Q: The target is mannose-6-phosphate isomerase from Candidatus Peregrinibacteria: MFPVLTNKAMKLRIEEAVAVLKEPWSPVEIGWFNDQVIRLALFRGEYHWHIHEREDEAFLVHNGKLTIQLRDRENIVLHAGEMGVVPKGTEHCPKCEKDTYVLMIEPATLQSEGDR

The starting binder is a nanobody, numbered sequentially along its chain: EVQLVESGGGLVQAGGSLRLFCAASGFPVSNFTTSWLRQAPGKRREWVALIIPNENTYYADSVKDRFTISRDNAKNTVSLQMNSLKPEDTAIYFCARRATRYFGDPDSFRDYWGQGTQVTVSS

Folding the sequences together gives this model.
């Protein structure tokens, strides 16, 4: 049994987690702190439009290029090493032209598929 | 083989209580986020409660203060105590294990779902 990562100071190399991602749009929890979780996912193509009514969501691009489409607002374009925040109640739809590995920093209660 | 089996459902009158159990096999519940979700007839599945590896618990507004999620690491179970039940709590209840980084187990990178247990609350 491998040790639980919670409640200890730990280093994670993001590339090791990336290496085991096999399916797009399938987030994996890689860290927990306070009421937040760090999720990692492979993004491929265009997701669906969705909204998180009660949670802000931060996106950090580890590798690739992410466009966050926002309802009735200018898109956010993120390259590797860049991050953006989508405030709660903002309908959005991520898309990318090539496989993009994205960290999401968000409350543990956030449902990745959206509320509605 | 990873499996989740829900039990404890049944018929109960409004205001009553039930305790649901999620028996897990093939993985230690202490290393994963476990969620309870429910699906009422004709409705989308909605999350109800979750417990993360550091033992913090969270609840949907509709069940807060009435439902309590807990984890028994020795029995490898997660339970949902449901008090003050209302007819709108009628649904099939599912437990789910969220994909997480648990080194040395490639199945840890997959979500798993139980088959569900029916809860019916009569007025």
């Amino acid at each position: 049994m491998f040790p639980v990562l919670t409640n200890k100071a730990m280093k994670l190399r993001i590339e090791e987690a990336v290496a085991v991602l096999k399916e797009p749009w399938s987030p994996v929890e890689i860290g927990w702190f306070n009421d937040q979780v760090i999720r990692l996912a492979l993004f491929r193509g265009e997701y669906h439009w969705h909204i998180h009514e009660r949670e802000d969501e931060a996106f950090l691009v580890h590798n690739g290029k992410l466009t966050i489409q926002l309802r009735d607002r200018e898109n956010i374009v993120l390259h590797a090493g860049e991050m953006g925040v989508v405030p709660k109640g903002t309908e959005h739809c991520p898309k990318c032209e090539k496989d993009t590995y994205v960290l999401m920093i968000e409350p543990a209660t956030l449902q990745s598929e959206g509320d509605r | 083989e990873v499996q989740l089996v829900e039990s404890g459902g049944g018929l109960v009158q409004a205001g009553g209580s039930l305790r649901l159990f999620c028996a897990a096999s093939g993985f230690p519940v202490s290393n994963f986020t476990t969620s309870w979700l429910r699906q009422a007839p004709g409705k989308r599945r909605e999350w109800v409660a979750l417990i993360i590896p550091n033992e913090n618990t969270y609840y949907a507004d509709s069940v807060k203060d009435r439902f309590t999620i807990s984890r028994d690491n020795a029995k490898n179970t997660v339970s949902l105590q449901m008090n003050s039940l209302k007819p709108e709590d009628t649904a099939i209840y599912f437990c789910a294990r969220r994909a997480t980084r648990y080194f040395g187990d490639p199945d840890s990178f997959r979500d798993y779902w139980g088959q569900g247990t029916q809860v019916t609350v009569s007025s």

A: All structures and binding effects discussed here are predicted by computation, not measured in a laboratory.

Q: What does valine in place of the binder's Thr33, in CDR1, do?

A: Predicted binding is reduced. Thr33 hydrogen-bonds to target Glu29, and the mutant cannot be placed reliably on the target. Valine is similar in size but has no hydroxyl, which suggests that the bond matters.

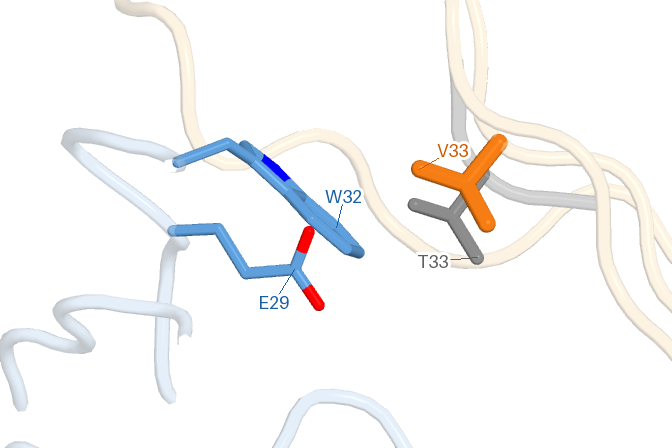
Valine (orange) in place of Thr33 (gray), with target Glu29 and Trp32 (blue). Throughout, dashed lines are the polar contacts of just the one model drawn; the text follows the consensus of the predictions, so the two can differ.

Q: And tyrosine in place of Thr33?

A: Again predicted binding is reduced, with no dependable pose. Tyrosine has a hydroxyl, but its bulky ring probably cannot present it to target Glu29 as threonine does.

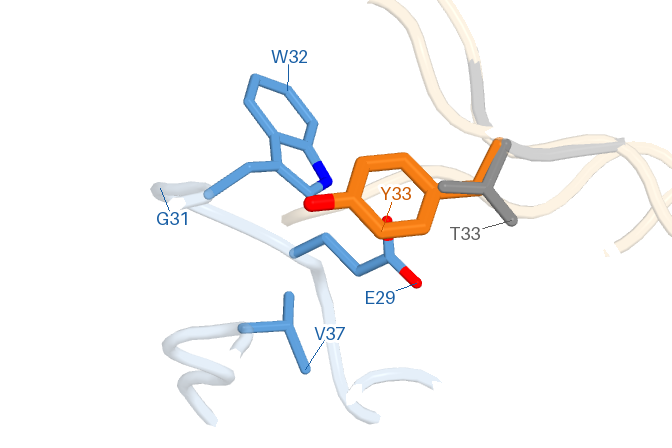
Tyrosine in place of Thr33, overlaid on the earlier pose near target Glu29 and Trp32.

Q: In CDR2, what about asparagine in place of Tyr58?

A: Predicted binding is essentially unchanged. Tyrosine hydrogen-bonds to target Asp35 and lies against Asp35, Ala108 and Thr109, while asparagine keeps only Thr109. New contacts elsewhere, including a bond from binder Asn54 to the target's Asn34 backbone, may compensate.

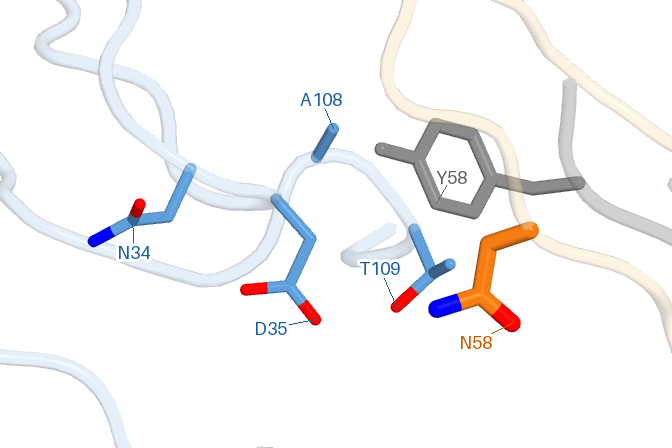
Asparagine in place of Tyr58, with target Asp35, Ala108 and Thr109.

Q: Suppose tyrosine in place of Thr33 comes with valine in place of Tyr102, in CDR3?

A: The pair reduces predicted binding. The original residues contact target Glu29 and Phe2 respectively, and the mutant's placement is uncertain. Tyr33 is unfavorable alone, so the valine's effect is unknown.

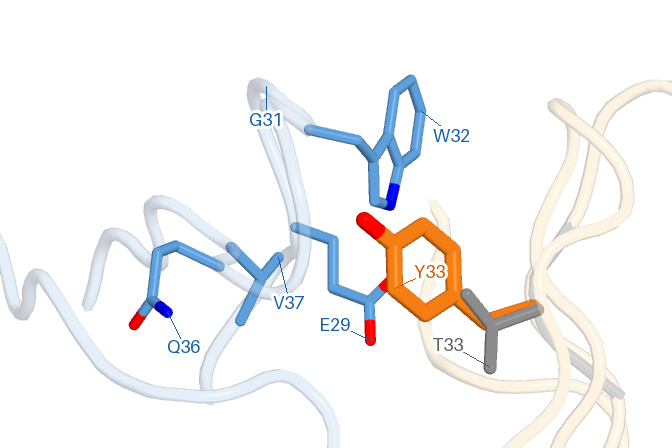
Tyrosine in place of Thr33, superimposed on the earlier pose beside target Glu29, Trp32 and Gln36.

Q: How about arginine in place of both framework Leu50 and Tyr58?

A: Predicted binding is reduced, and no reliable pose emerges. Both original side chains rest against target Ala108, a small nonpolar surface that may suit two long, charged residues poorly.

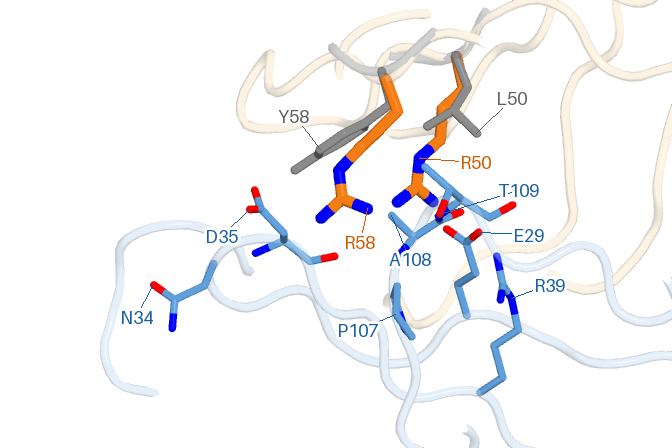
Arginine in place of Leu50 and Tyr58, overlaid on the earlier pose near target Asp35, Arg39 and Ala108.

Q: What happens with glycine in place of Arg98, in CDR3?

A: This reduces predicted binding. Arg98 only grazes target Glu29 and Gln111, and the mutant has no trustworthy pose, so contacts explain little. Glycine may make the loop too flexible.

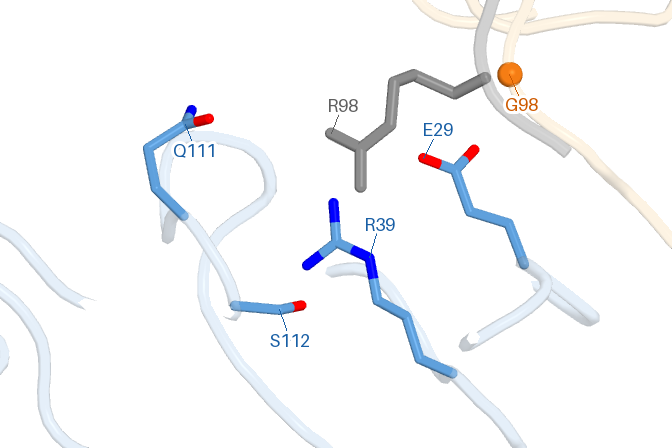
Glycine in place of Arg98, with target Glu29, Arg39 and Gln111.

Q: And tryptophan in place of Ile52, in CDR2, with tyrosine in place of Thr100, in CDR3?

A: Together they reduce predicted binding and leave the pose unresolved. Both original residues touch target Trp32, and Thr100 also bonds to the target's Glu29 backbone. Two large rings may overcrowd that area.

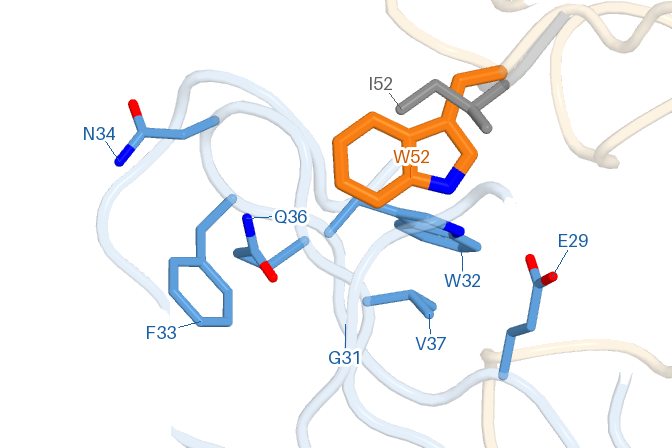
Tryptophan in place of Ile52, laid over the earlier pose near target Trp32, Phe33 and Asn34.

Q: What about valine in place of Arg101, in CDR3?

A: Predicted binding is greatly improved. Arginine touches target Leu12 and Ile30 and forms a salt bridge with Glu16. Valine keeps the backbone bond to target Glu29 but settles against Ala17 and Val20 on a helix and Val28 on a strand. A compact hydrophobic side chain apparently suits this patch well enough to outweigh the salt bridge. Binder Asn54 and Asn56 also gain hydrogen bonds, and this becomes the best design so far.

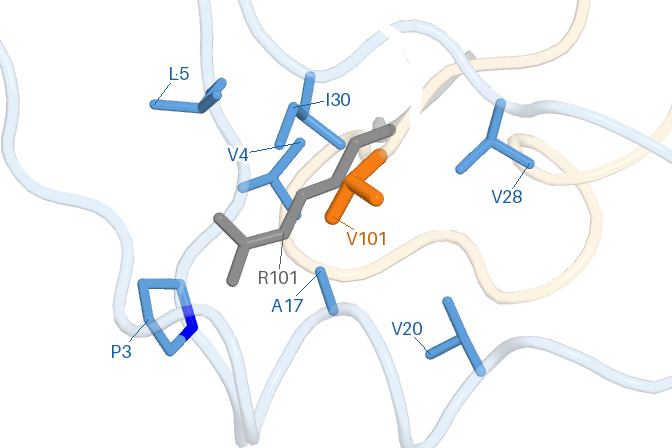
Valine in place of Arg101, with target Ala17, Val20, Val28 and Ile30.

Q: On that design, what do phenylalanine in place of Tyr58 and histidine in place of Arg98 do?

A: They improve predicted binding, and both are carried forward. Phenylalanine loses the hydrogen bond to target Asp35 but still covers Asp35, Ala108 and Thr109. Histidine presses against target Glu29 and hydrogen-bonds to it, where arginine hardly made contact. This mutant alone cannot divide the credit.

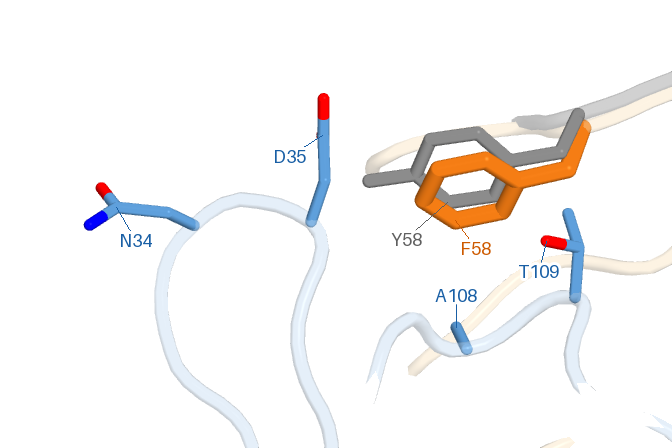
Phenylalanine in place of Tyr58, with target Asp35, Ala108 and Thr109.

Q: How does threonine in place of Pro28, in CDR1, compare?

A: It leaves predicted binding about unchanged. Proline's contact with target Phe2 disappears and some CDR3 contacts shift, so that contact seems dispensable. Pro28 stays.

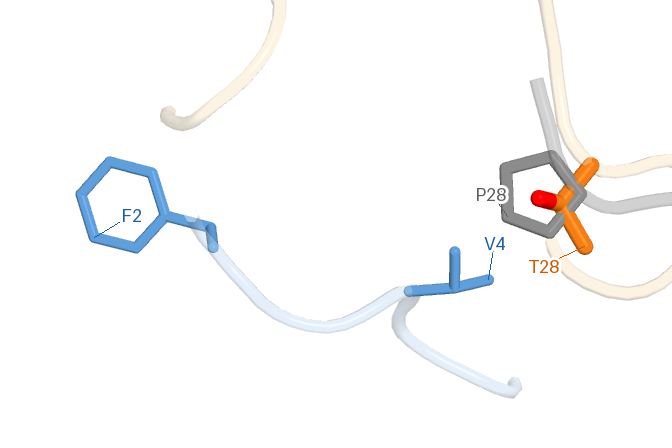
Threonine in place of Pro28, with target Phe2 and Val4.

Q: And isoleucine in place of Leu50?

A: Predicted binding is practically unchanged. Leucine rests on target Ala108, whereas its isomer only brushes Ala108, Thr109 and Gln111. The looser fit appears tolerated, but Leu50 is retained.

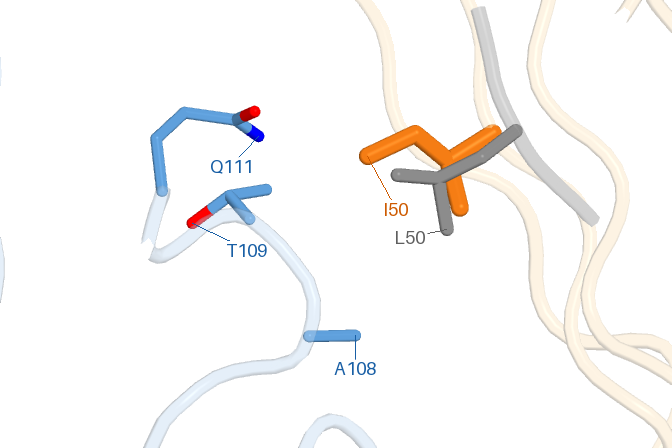
Isoleucine in place of Leu50, with target Ala108, Thr109 and Gln111.

Q: What of aspartate in place of Ile52, with leucine in place of Phe103, in CDR3?

A: For this mutant, predicted binding is reduced. Aspartate still touches target Trp32, while position 103 moves from target Pro3 and Leu5 to Leu12 and Glu16. CDR2 gains a bond to the target's Trp32 backbone but loses bonds to Asn34 and Asp35. A charge against the tryptophan ring may be costly, though either substitution could be responsible.

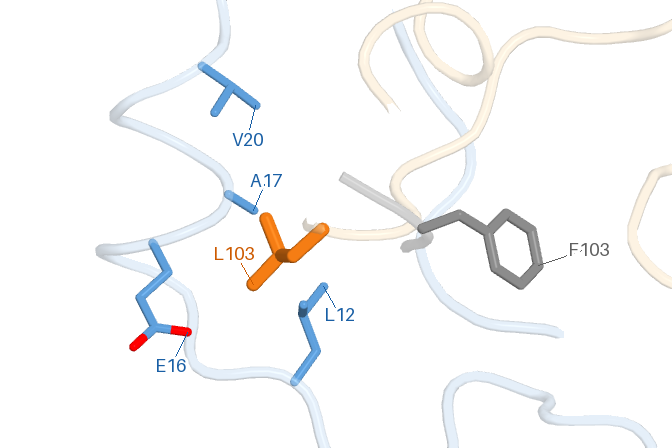
Leucine in place of Phe103 near target Leu12 and Glu16, with the old binder overlaid on the new pose.

Q: What about valine in place of Thr33 plus tyrosine in place of Phe58?

A: Predicted binding is sharply reduced, and the pose is unreliable. In the best design so far, Thr33 hydrogen-bonds to both target Glu29 and Trp32, which valine's side chain cannot do. Tyrosine also alters the ring lying on target Asp35, so both may contribute.

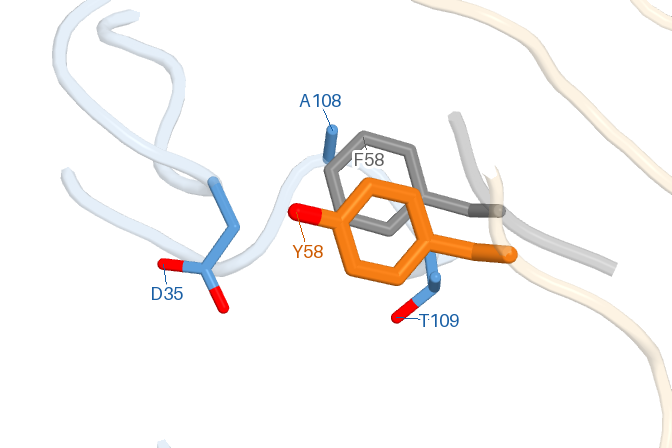
Tyrosine in place of Phe58, with target Asp35, Ala108 and Thr109.

Q: And asparagine in place of Ala99, in CDR3?

A: It greatly reduces predicted binding. Either residue touches target Val28 and pairs backbone to backbone with Glu29, so the contacts do not explain the loss. A larger polar group may fit poorly so close to the strand.

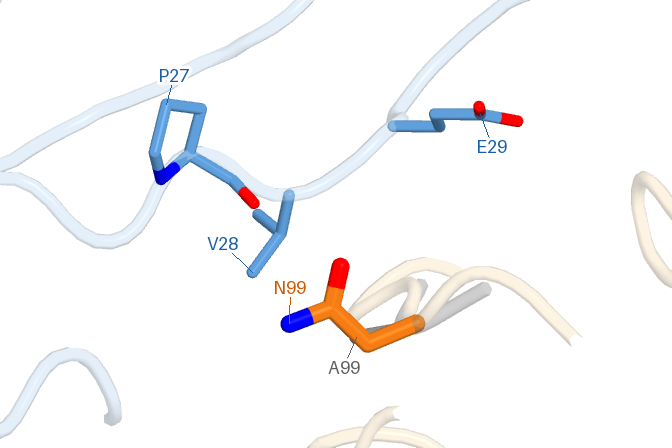
Asparagine in place of Ala99, with target Pro27, Val28 and Glu29.

Q: How does tyrosine in place of Thr33 fare with lysine in place of Thr100?

A: Predicted binding is much reduced, with no credible placement. Both threonines contact target Glu29 and Trp32, and longer side chains probably cannot reproduce that close arrangement. Lysine's own share is unknown.

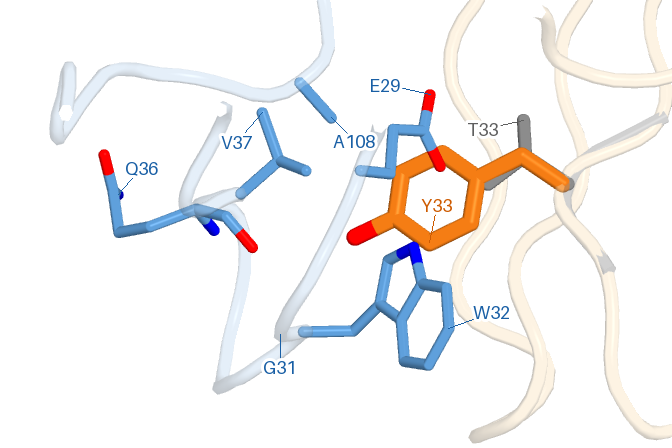
Tyrosine in place of Thr33, overlaid on the earlier pose near target Glu29, Trp32 and Val37.

Q: What does lysine in place of Gly26, in CDR1, do?

A: Predicted binding stays roughly unchanged, and the substitution is not kept. Glycine scarcely reaches target Phe2 and lysine finds no lasting partner, consistent with a peripheral position.

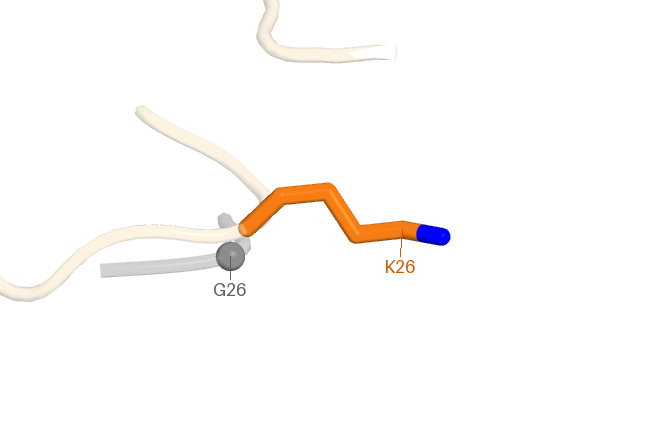
Lysine in place of Gly26, with no target residue close enough to draw.

Q: And tyrosine in place of Phe58 by itself?

A: Predicted binding is strongly reduced. The hydrogen bond to target Asp35 returns, yet binder Val101 loses contact with target Ala17 and Val20. Accommodating the hydroxyl may shift the binder away from that patch. This supports a role for Phe58 in the earlier paired improvement.

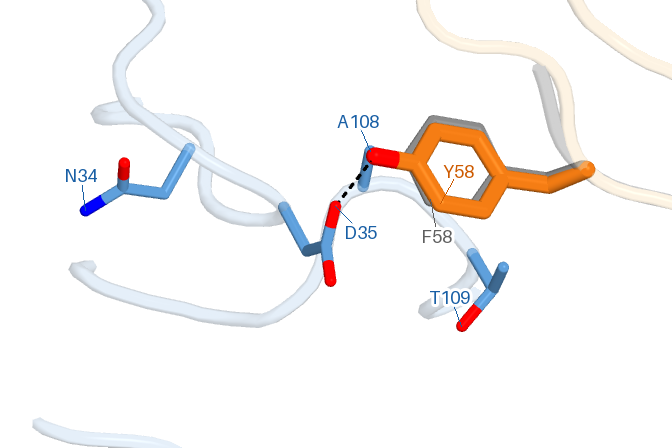
Tyrosine in place of Phe58, with target Asn34, Asp35, Ala108 and Thr109.

Q: What about glycine in place of Glu55, in CDR2?

A: Predicted binding is improved, making this the best design so far. Neither residue contacts the target consistently, so the cause is unclear. Glycine might ease the turn between binder Asn54 and Asn56, or removing the charge might help.

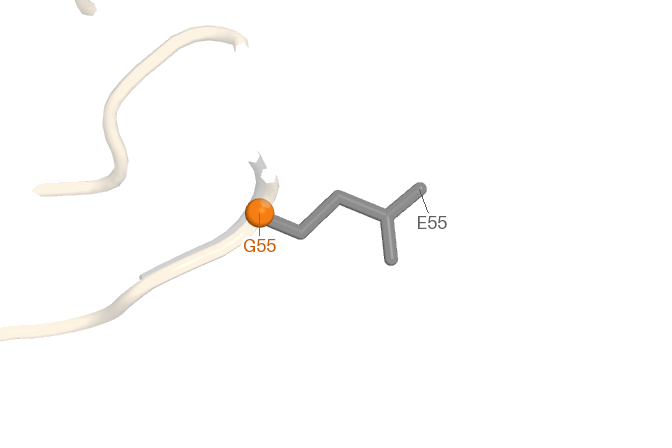
Glycine in place of Glu55, with no target residue near enough to show.

Q: And threonine in place of Asn56, in CDR2, with phenylalanine in place of Val101?

A: The combination reduces predicted binding. Threonine keeps the bond to the target's Asn34 backbone but loses the one to Asp35. Phenylalanine adds target Leu12 and Glu16 but gives up Val28, and binder Thr100 loses its bond to target Glu29. The ring may be too large, although the two effects cannot be separated.

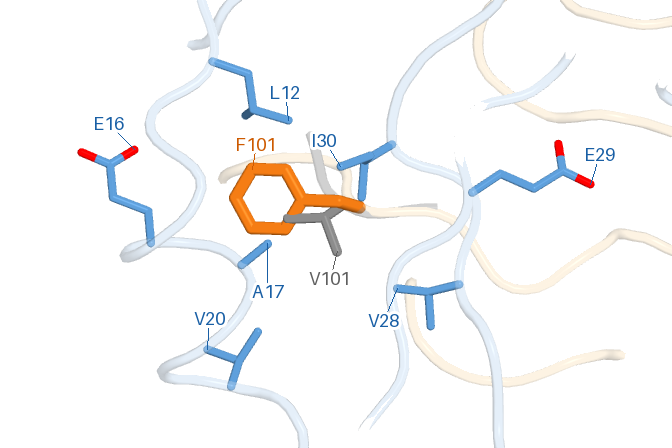
Phenylalanine in place of Val101, with target Leu12, Glu16, Ala17, Val20 and Ile30.

Q: Which design is best overall?

A: The one carrying Gly55, Phe58, His98 and Val101. Its predicted binding is greatly improved over the start, with moderate confidence in the modelled interface. Its sequence is: EVQLVESGGGLVQAGGSLRLFCAASGFPVSNFTTSWLRQAPGKRREWVALIIPNGNTFYADSVKDRFTISRDNAKNTVSLQMNSLKPEDTAIYFCARHATVYFGDPDSFRDYWGQGTQVTVSS

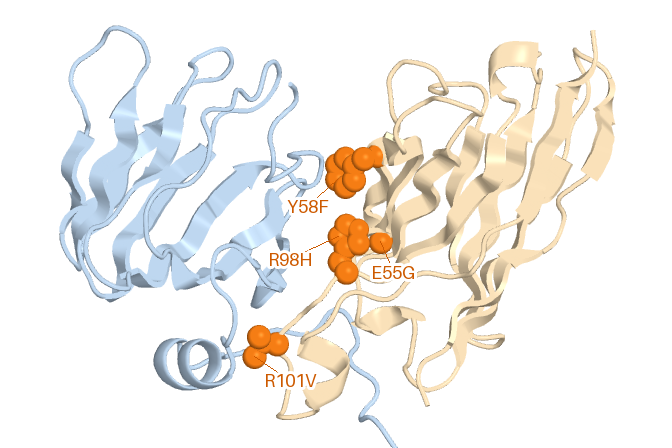
The final complex, with the target pale blue, the binder pale orange and the substituted side chains as orange spheres.

Q: What does this target want from a binder?

A: The predictions favor a CDR3 that pairs with the target's strand at Glu29, using a small alanine at binder position 99 and a compact hydrophobic valine at 101 to meet target Ala17, Val20, Val28 and Ile30. Binder Thr33, His98 and Thr100 supply hydrogen bonds to target Glu29. In CDR2, they favor nonpolar Ile52 against target Trp32, asparagines bonding to the target's Asn34 backbone with glycine between them, and phenylalanine at 58 over target Asp35, Ala108 and Thr109.

They disfavor valine or tyrosine at binder position 33, tyrosine at 58, glycine at 98, asparagine at 99, arginine at 101 and paired bulky rings around target Trp32. An extra hydrogen bond or salt bridge appears to be a poor trade when it costs hydrophobic packing.